Designing a minibinder for a Megasphaera SIS domain-containing protein

The target is an SIS domain-containing protein from Megasphaera, possibly a single domain of it: MDKLCSRNFDNASALVHEANRIFTYASGYVQNNVVQELKRLFFYDNVMLYDVPAREEFCNLIRTMTKDDLFIIVSFSGESPAVKELAQALKLRDIPFISITRLHDNTLASLSTVNFYVSPARFQIYDKEDDHVAFQSMMPYFILAEIWYVKYCMYLHHLKQGKESPE

The starting minibinder is: STMDEADEAFDRLLEGEISFSELVDELSDIIERVESEDDRRFLISIRRMVRRLAAYDDLASGSSSSS

Predicted structure:
């Protein structure tokens, strides 16, 4: 468990650091907000993430992508038709991609170079005796984005110190 | 090294072994022991970011938590 968690953040950070171009795709409204938070955070280190808003655009883009490019895909189910099509096309062309999904078995995660699983927080915001209103907070996805950025900063700091250099 | 200790503390957070507030405390202890001024300033920045995460986590729980 520890090795897999640590390796995922290190692997994802290396992919971001080494990528020539980084593209993003989001399968819905909240997913897009997570992408925008990633864009905002990585921009502080001059890492540019380019939104690809629709299927037609990623189908055309993939024709020009290489193994030096990277996709970041946010899809909570990991099962929408457009997301599966994108993941399969990237896999076929051996283009690396990172996914952020709910914690469950899903097609996107299974094909991804690196996947982050996130569970939304659930809590009661209504009558305690008649708990008929439950709210799922999507804040954990934004917390993941910030944790990843912290780990990315630590990754860069280690590189600056030469701790990540091969011997 | 103190940076390795910080990495290990984050791994424990990710595994659910410690809370964000506990990570802040661990980072504070590491900051007191680190000899490099560059590392100290970096870890202080990291602790600031983790403190914001602790506040967000409290809000996501929907209740006032002590942390």
């Amino acid at each position: 468990m520890d090795k897999l968690c640590s390796r995922n953040f290190d692997n994802a950070s290396a992919l971001v650091h080494e990528a020539n171009r980084i593209f993003t795709y989001a399968s819905g409204y909240v997913q897009n907000n997570v992408v925008q938070e990633l864009k905002r955070l990585f921009f502080y280190d001059n890492v540019m993430l380019y939104d690809v808003p629709a299927r037609e655009e990623f189908c055309n883009l993939i024709r020009t992508m290489t193994k030096d490019d990277l996709f970041i895909i946010v899809s909570f189910s990991g099962e929408s038709p457009a997301v599966k099509e994108l993941a399969q096309a990237l896999k076929l062309r051996d283009i690396p991609f990172i996914s952020i999904t709910r914690l469950h078995d899903n097609t996107l995660a299974s094909l991804s170079t690196v996947n982050f699983y996130v569970s939304p927080a659930r809590f009661q915001i209504y009558d305690k005796e008649d708990d008929h209103v439950a709210f799922q907070s999507m804040m954990p996805y934004f917390i993941l984005a910030e944790i990843w950025y912290v780990k990315y900063c630590m990754y860069l700091h280690h590189l600056k110190q030469g701790k990540e250099s091969p011997e | 090294s103190t940076m390795d200790e910080a990495d290990e503390a984050f791994d424990r957070l990710l595994e659910g072994e410690i809370s964000f507030s506990e990570l802040v405390d661990e980072l504070s202890d590491i900051i007191e022991r680190v000899e490099s001024e560059d590392d100290r300033r970096f870890l202080i920045s990291i602790r600031r970011m983790v403190r914001r995460l602790a506040a967000y986590d409290d809000l996501a729980s929907g209740s006032s938590s002590s942390s």

Every structure and every effect on binding described here is a computed prediction, not a measurement.

Mutant 1. In the binder's first helix, p.Phe10Met replaces a ring that rests against the target's Val150, Lys151 and Met154. The mutant ranks lower than the starting design, and its placement on the target is uncertain. Methionine is also hydrophobic, but its flexible chain probably covers this patch less well than a flat ring.

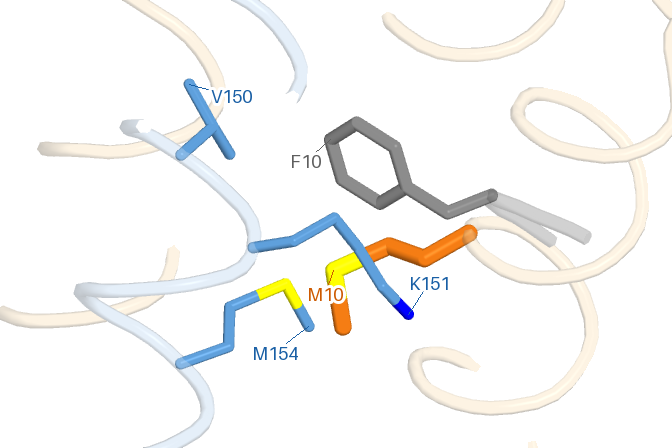
Mutation p.Phe10Met on the earlier pose, with the old side chain gray, the new one orange and target Val150, Lys151 and Met154 blue. In every panel, a dashed line is a polar contact in that particular model; the text goes by what most predictions agree on, which may be fewer bonds.

Mutant 2. Phe42, in the binder's third helix, sits against target Cys153, Met154 and His157. With p.Phe42Ile, the predicted effect is negative. No reliable pose emerges, and the shorter, branched isoleucine may be unable to span the same surface.

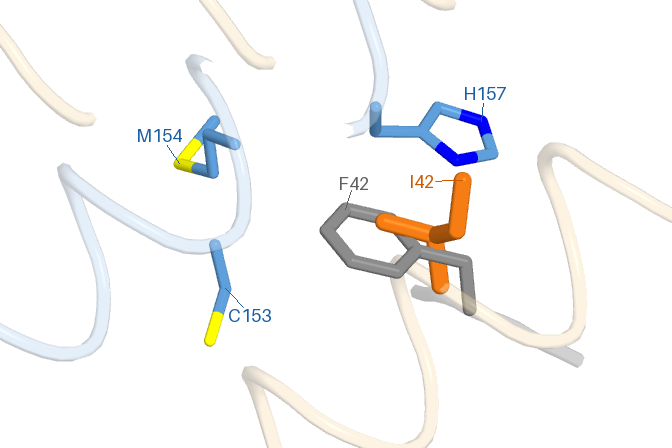
Mutation p.Phe42Ile on the earlier pose, near target Cys153, Met154 and His157.

Mutant 3. Further along that helix, p.Arg52Lys alters a residue that only grazes target Glu146. The ranking is essentially unchanged, so the working design keeps arginine. Lysine preserves the positive charge, which may be enough, though the pose is too uncertain to tell.

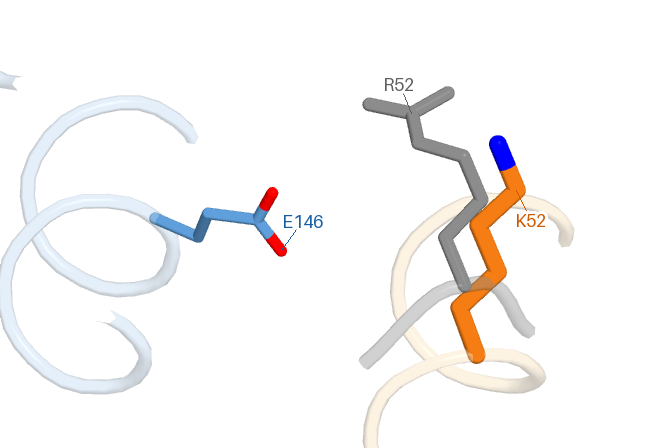
Mutation p.Arg52Lys beside target Glu146.

Mutant 4. Ala6, in the first helix, makes only glancing contact with target Met154. Mutation p.Ala6Asp is predicted to be harmful. The complex is not confidently modelled, but a charge beside a hydrophobic side chain is plausibly costly, and aspartate also favors helices less than alanine does.

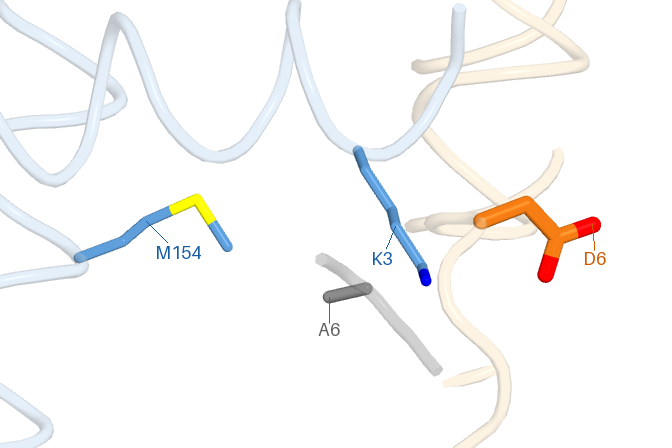
Mutation p.Ala6Asp on the earlier pose, near target Lys3 and Met154.

Mutant 5. Mutation p.Glu17Asp shortens a binder loop residue that has no consistent contact with the target. It is predicted to be harmless but brings no gain, and is not kept. The pose is uncertain, although little effect makes sense for a change that preserves charge outside the contacts.

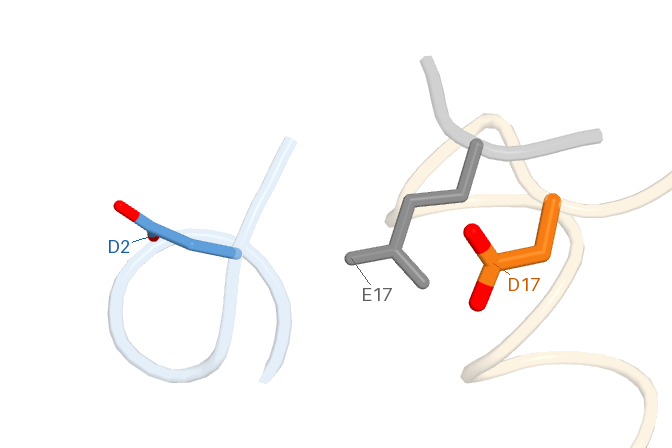
Mutation p.Glu17Asp with target Asp2.

Mutant 6. With p.Phe10Tyr, the binder ring lying on target Val150, Lys151 and Met154 gains a hydroxyl. The modelled interaction gets weaker, and no dependable pose is found. Together with the methionine result, this suggests a site that prefers a ring with no polar tip.

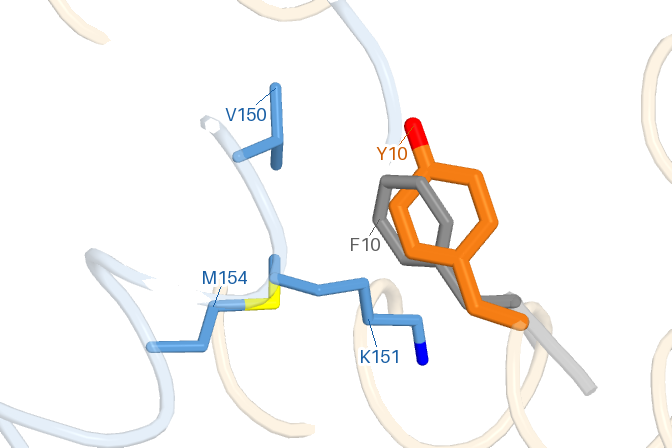
Mutation p.Phe10Tyr beside target Val150, Lys151 and Met154.

Mutant 7. In the binder's second helix, p.Asp29Ala removes a charge that has no lasting target contact. This mutant ranks higher and becomes the working design. Ala29 also stays off the target, while binder Asp7 now leans on target His158. The benefit is presumably indirect, perhaps because alanine steadies the helix.

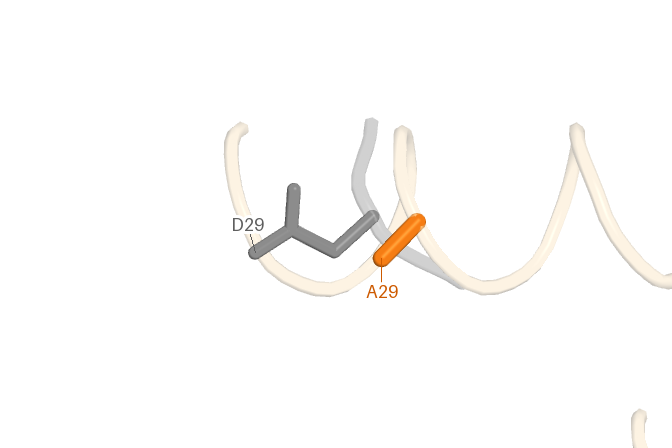
Mutation p.Asp29Ala, with no target residue close enough to draw.

Mutant 8. Leu14, in the first helix, nestles against target Ser6 and Phe9. After p.Leu14Phe, the design is predicted to bind much worse. It has no convincing pose, possibly because the larger, stiffer ring cannot fit where leucine does.

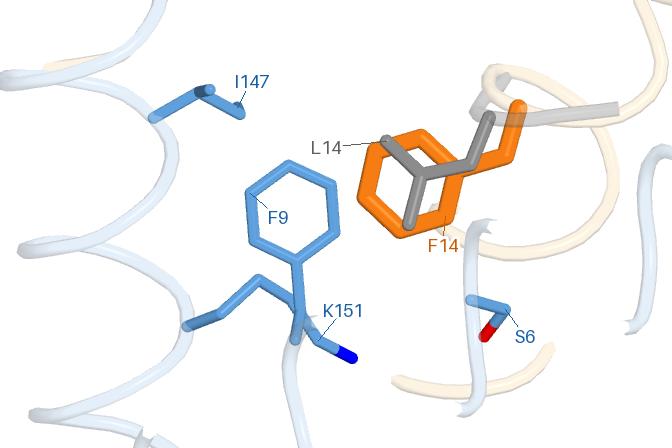
Mutation p.Leu14Phe among target Ser6, Phe9, Ile147 and Lys151.

Mutant 9. Mutation p.Asp57Ser neutralizes a third-helix residue with no regular target contact. The predicted effect is positive, and the working design takes on serine alongside Ala29. Ser57 makes no steady contact either, but binder Leu14 now touches target Leu4 and forms a backbone-to-backbone hydrogen bond with it. How the distant mutation brings this about is unclear.

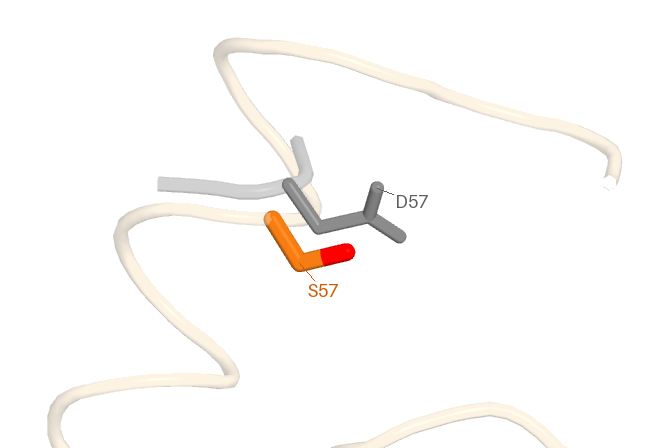
Mutation p.Asp57Ser, with no target residue within drawing range.

Mutant 10. Asp38, in the third helix, just brushes target His157. With p.Asp38Leu, the design ranks far lower and cannot be placed with confidence. So light a contact does not account for the drop, though a polar side chain may matter at this edge of the interface.

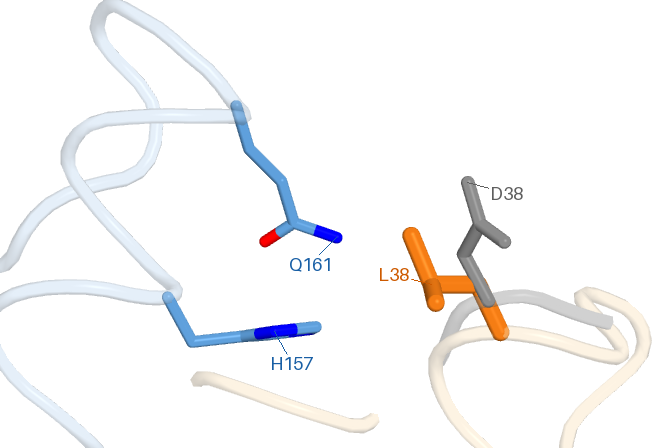
Mutation p.Asp38Leu near target His157 and Gln161.

Mutant 11. Mutation p.Leu14Arg changes a binder residue that now contacts target Leu4, Ser6, Phe9 and Lys151, with its backbone hydrogen-bonded to Leu4. The modelled interaction gets much weaker, leaving no trustworthy pose. Like phenylalanine, arginine may be too large here, and it also brings a positive charge toward Lys151.

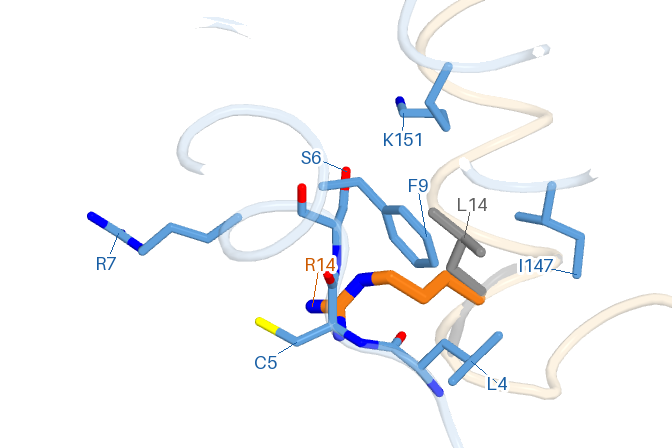
Mutation p.Leu14Arg on the earlier pose, among target residues including Leu4, Ser6, Phe9 and Lys151.

Mutant 12. Near the start of the binder's first helix, Met3 lies against target His157. Mutation p.Met3Gln is predicted to be very harmful. The pose becomes uncertain. Glutamine has a similar length, so its polar amide is probably a poorer partner for the histidine ring.

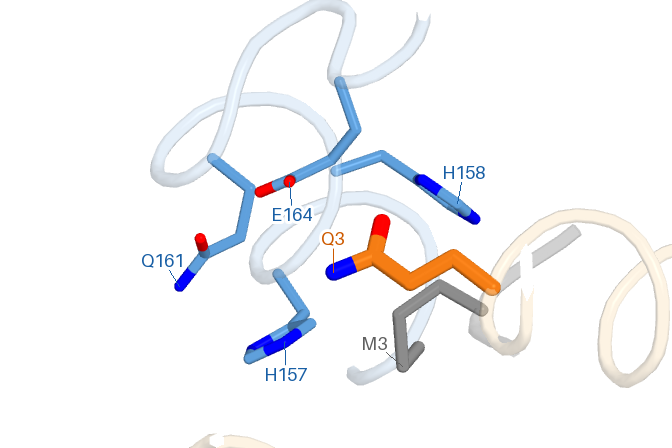
Mutation p.Met3Gln on the earlier pose, near target His157, His158, Gln161 and Glu164.

Mutant 13. Mutation p.Met3Tyr puts an aromatic ring in place of the same methionine on target His157. The predicted effect is strongly negative. Tyr3 instead contacts target Met154 and His158 and hydrogen-bonds to the Met154 backbone. Binder Asp7 trades its hydrogen bond to His158 for a salt bridge with Lys151, close to the like charge of target Asp10. Binder Leu14 loses both its backbone bond to Leu4 and its contact with Lys151. The new contacts seem to come at the cost of how the whole helix sits.

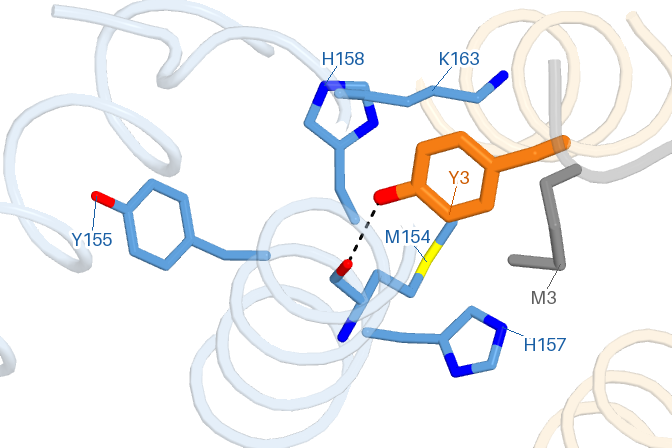
Mutation p.Met3Tyr among target Met154, Tyr155, His157, His158 and Lys163.

Mutant 14. With p.Phe42Asn, a small amide replaces the binder ring covering target Cys153, Met154 and His157. This mutant is predicted to bind far worse, and has no reliable pose. As with isoleucine, the likely problem is the loss of a broad aromatic face.

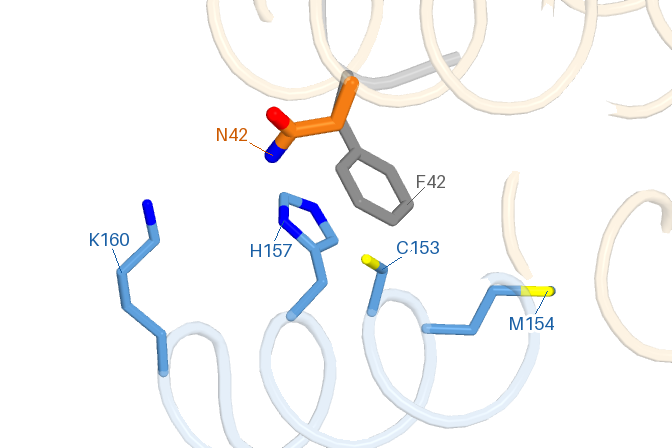
Mutation p.Phe42Asn on the earlier pose, near target Cys153, Met154, His157 and Lys160.

Mutant 15. Mutation p.Asp38Ser swaps the binder aspartate that skims target His157 for a small, neutral, polar residue. The ranking falls sharply, and the placement is doubtful. Since serine and leucine both fare poorly, polarity alone seems insufficient. The negative charge may matter, although the contacts do not show why.

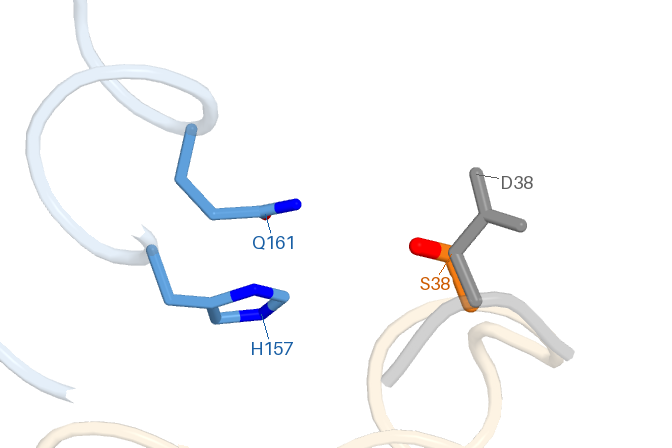
Mutation p.Asp38Ser near target His157 and Gln161.

Mutant 16. Leu53, in the third helix, presses against target Ile143 and Glu146. With p.Leu53Met, the modelled interaction is much weaker. Met53 still touches Glu146 but meets Ile147 instead of Ile143. Leucine's branched shape may suit this spot better, so matching hydrophobicity appears not to be enough.

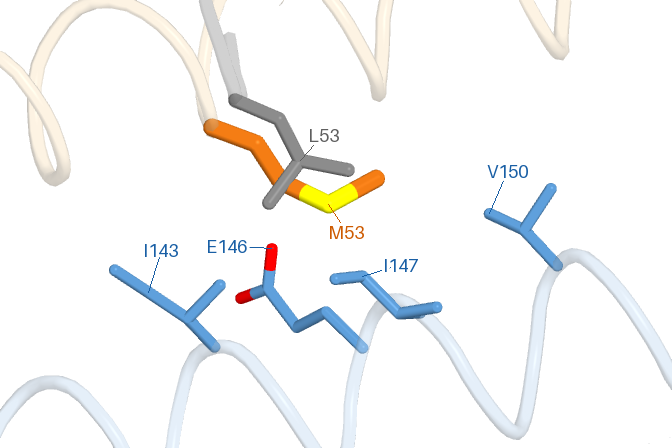
Mutation p.Leu53Met among target Ile143, Glu146, Ile147 and Val150.

Mutant 17. In the binder's serine-rich tail, p.Ser64His alters a residue with no persistent target contact. The mutant ranks much lower. His64 has no steady partner on the target either, so the contacts leave this result unexplained.

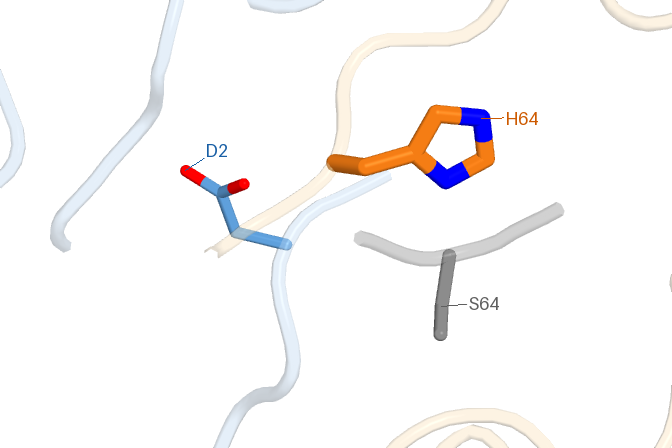
Mutation p.Ser64His with target Asp2, the old binder laid onto the new pose.

Mutant 18. Met49, in the third helix, rests on target Tyr149 and Val150. Mutation p.Met49Arg is predicted to be helpful and joins the working design. Arg49 keeps both contacts and adds a salt bridge to target Glu146. Its long carbon stem probably stands in for methionine while its charged tip reaches the acid.

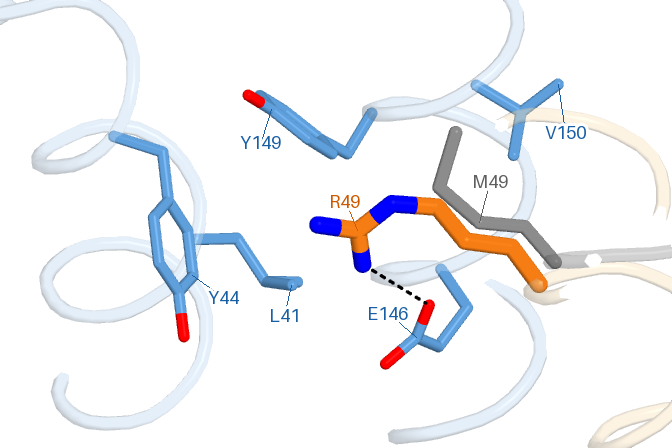
Mutation p.Met49Arg among target Leu41, Tyr44, Glu146, Tyr149 and Val150.

The best design overall carries p.Asp29Ala, p.Met49Arg and p.Asp57Ser. It ranks far higher than the starting design, and its interface is predicted with confidence: STMDEADEAFDRLLEGEISFSELVDELSAIIERVESEDDRRFLISIRRRVRRLAAYSDLASGSSSSS

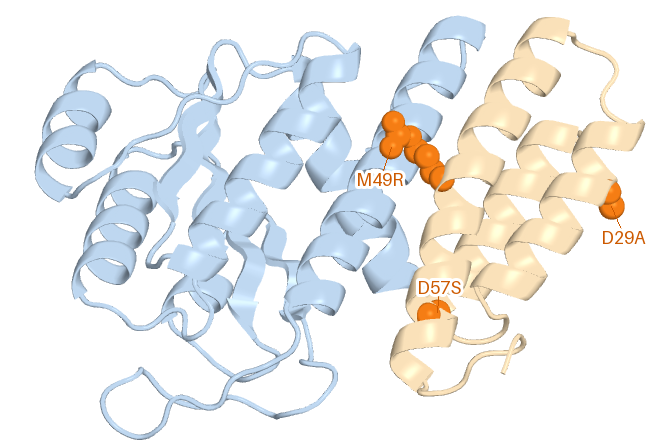
The final complex, with the target pale blue, the binder pale orange and the changed side chains as orange spheres.

The predictions favor a binder that covers the target helix running from Ile143 to Gln161 with closely fitted hydrophobic side chains. Phenylalanine is preferred at binder position 10, over Val150 and Met154, and at 42, over Cys153, Met154 and His157. Leucine suits position 14, against Ser6, Phe9 and Lys151, and position 53, against Ile143 and Glu146. Methionine suits position 3, beside His157 and His158. Binder Phe20 and Ile46 extend this surface, though neither is varied here.

Around that core, the models favor matched polar partners. Arginine at binder position 49 pairs with target Glu146, as does Arg52 in the final model. Binder Asp7, Asp11 and Asp39, also untested, hydrogen-bond to target His158, Ser6 and the His157/Gln161 pair, respectively. Away from the interface, alanine at 29 and serine at 57 are favored over aspartate, probably for indirect reasons.

The predictions argue against reshaping the hydrophobic anchors or making them polar, even with swaps that look conservative. They also disfavor aspartate at binder position 6, the loss of Asp38 and, for no evident reason, histidine at 64.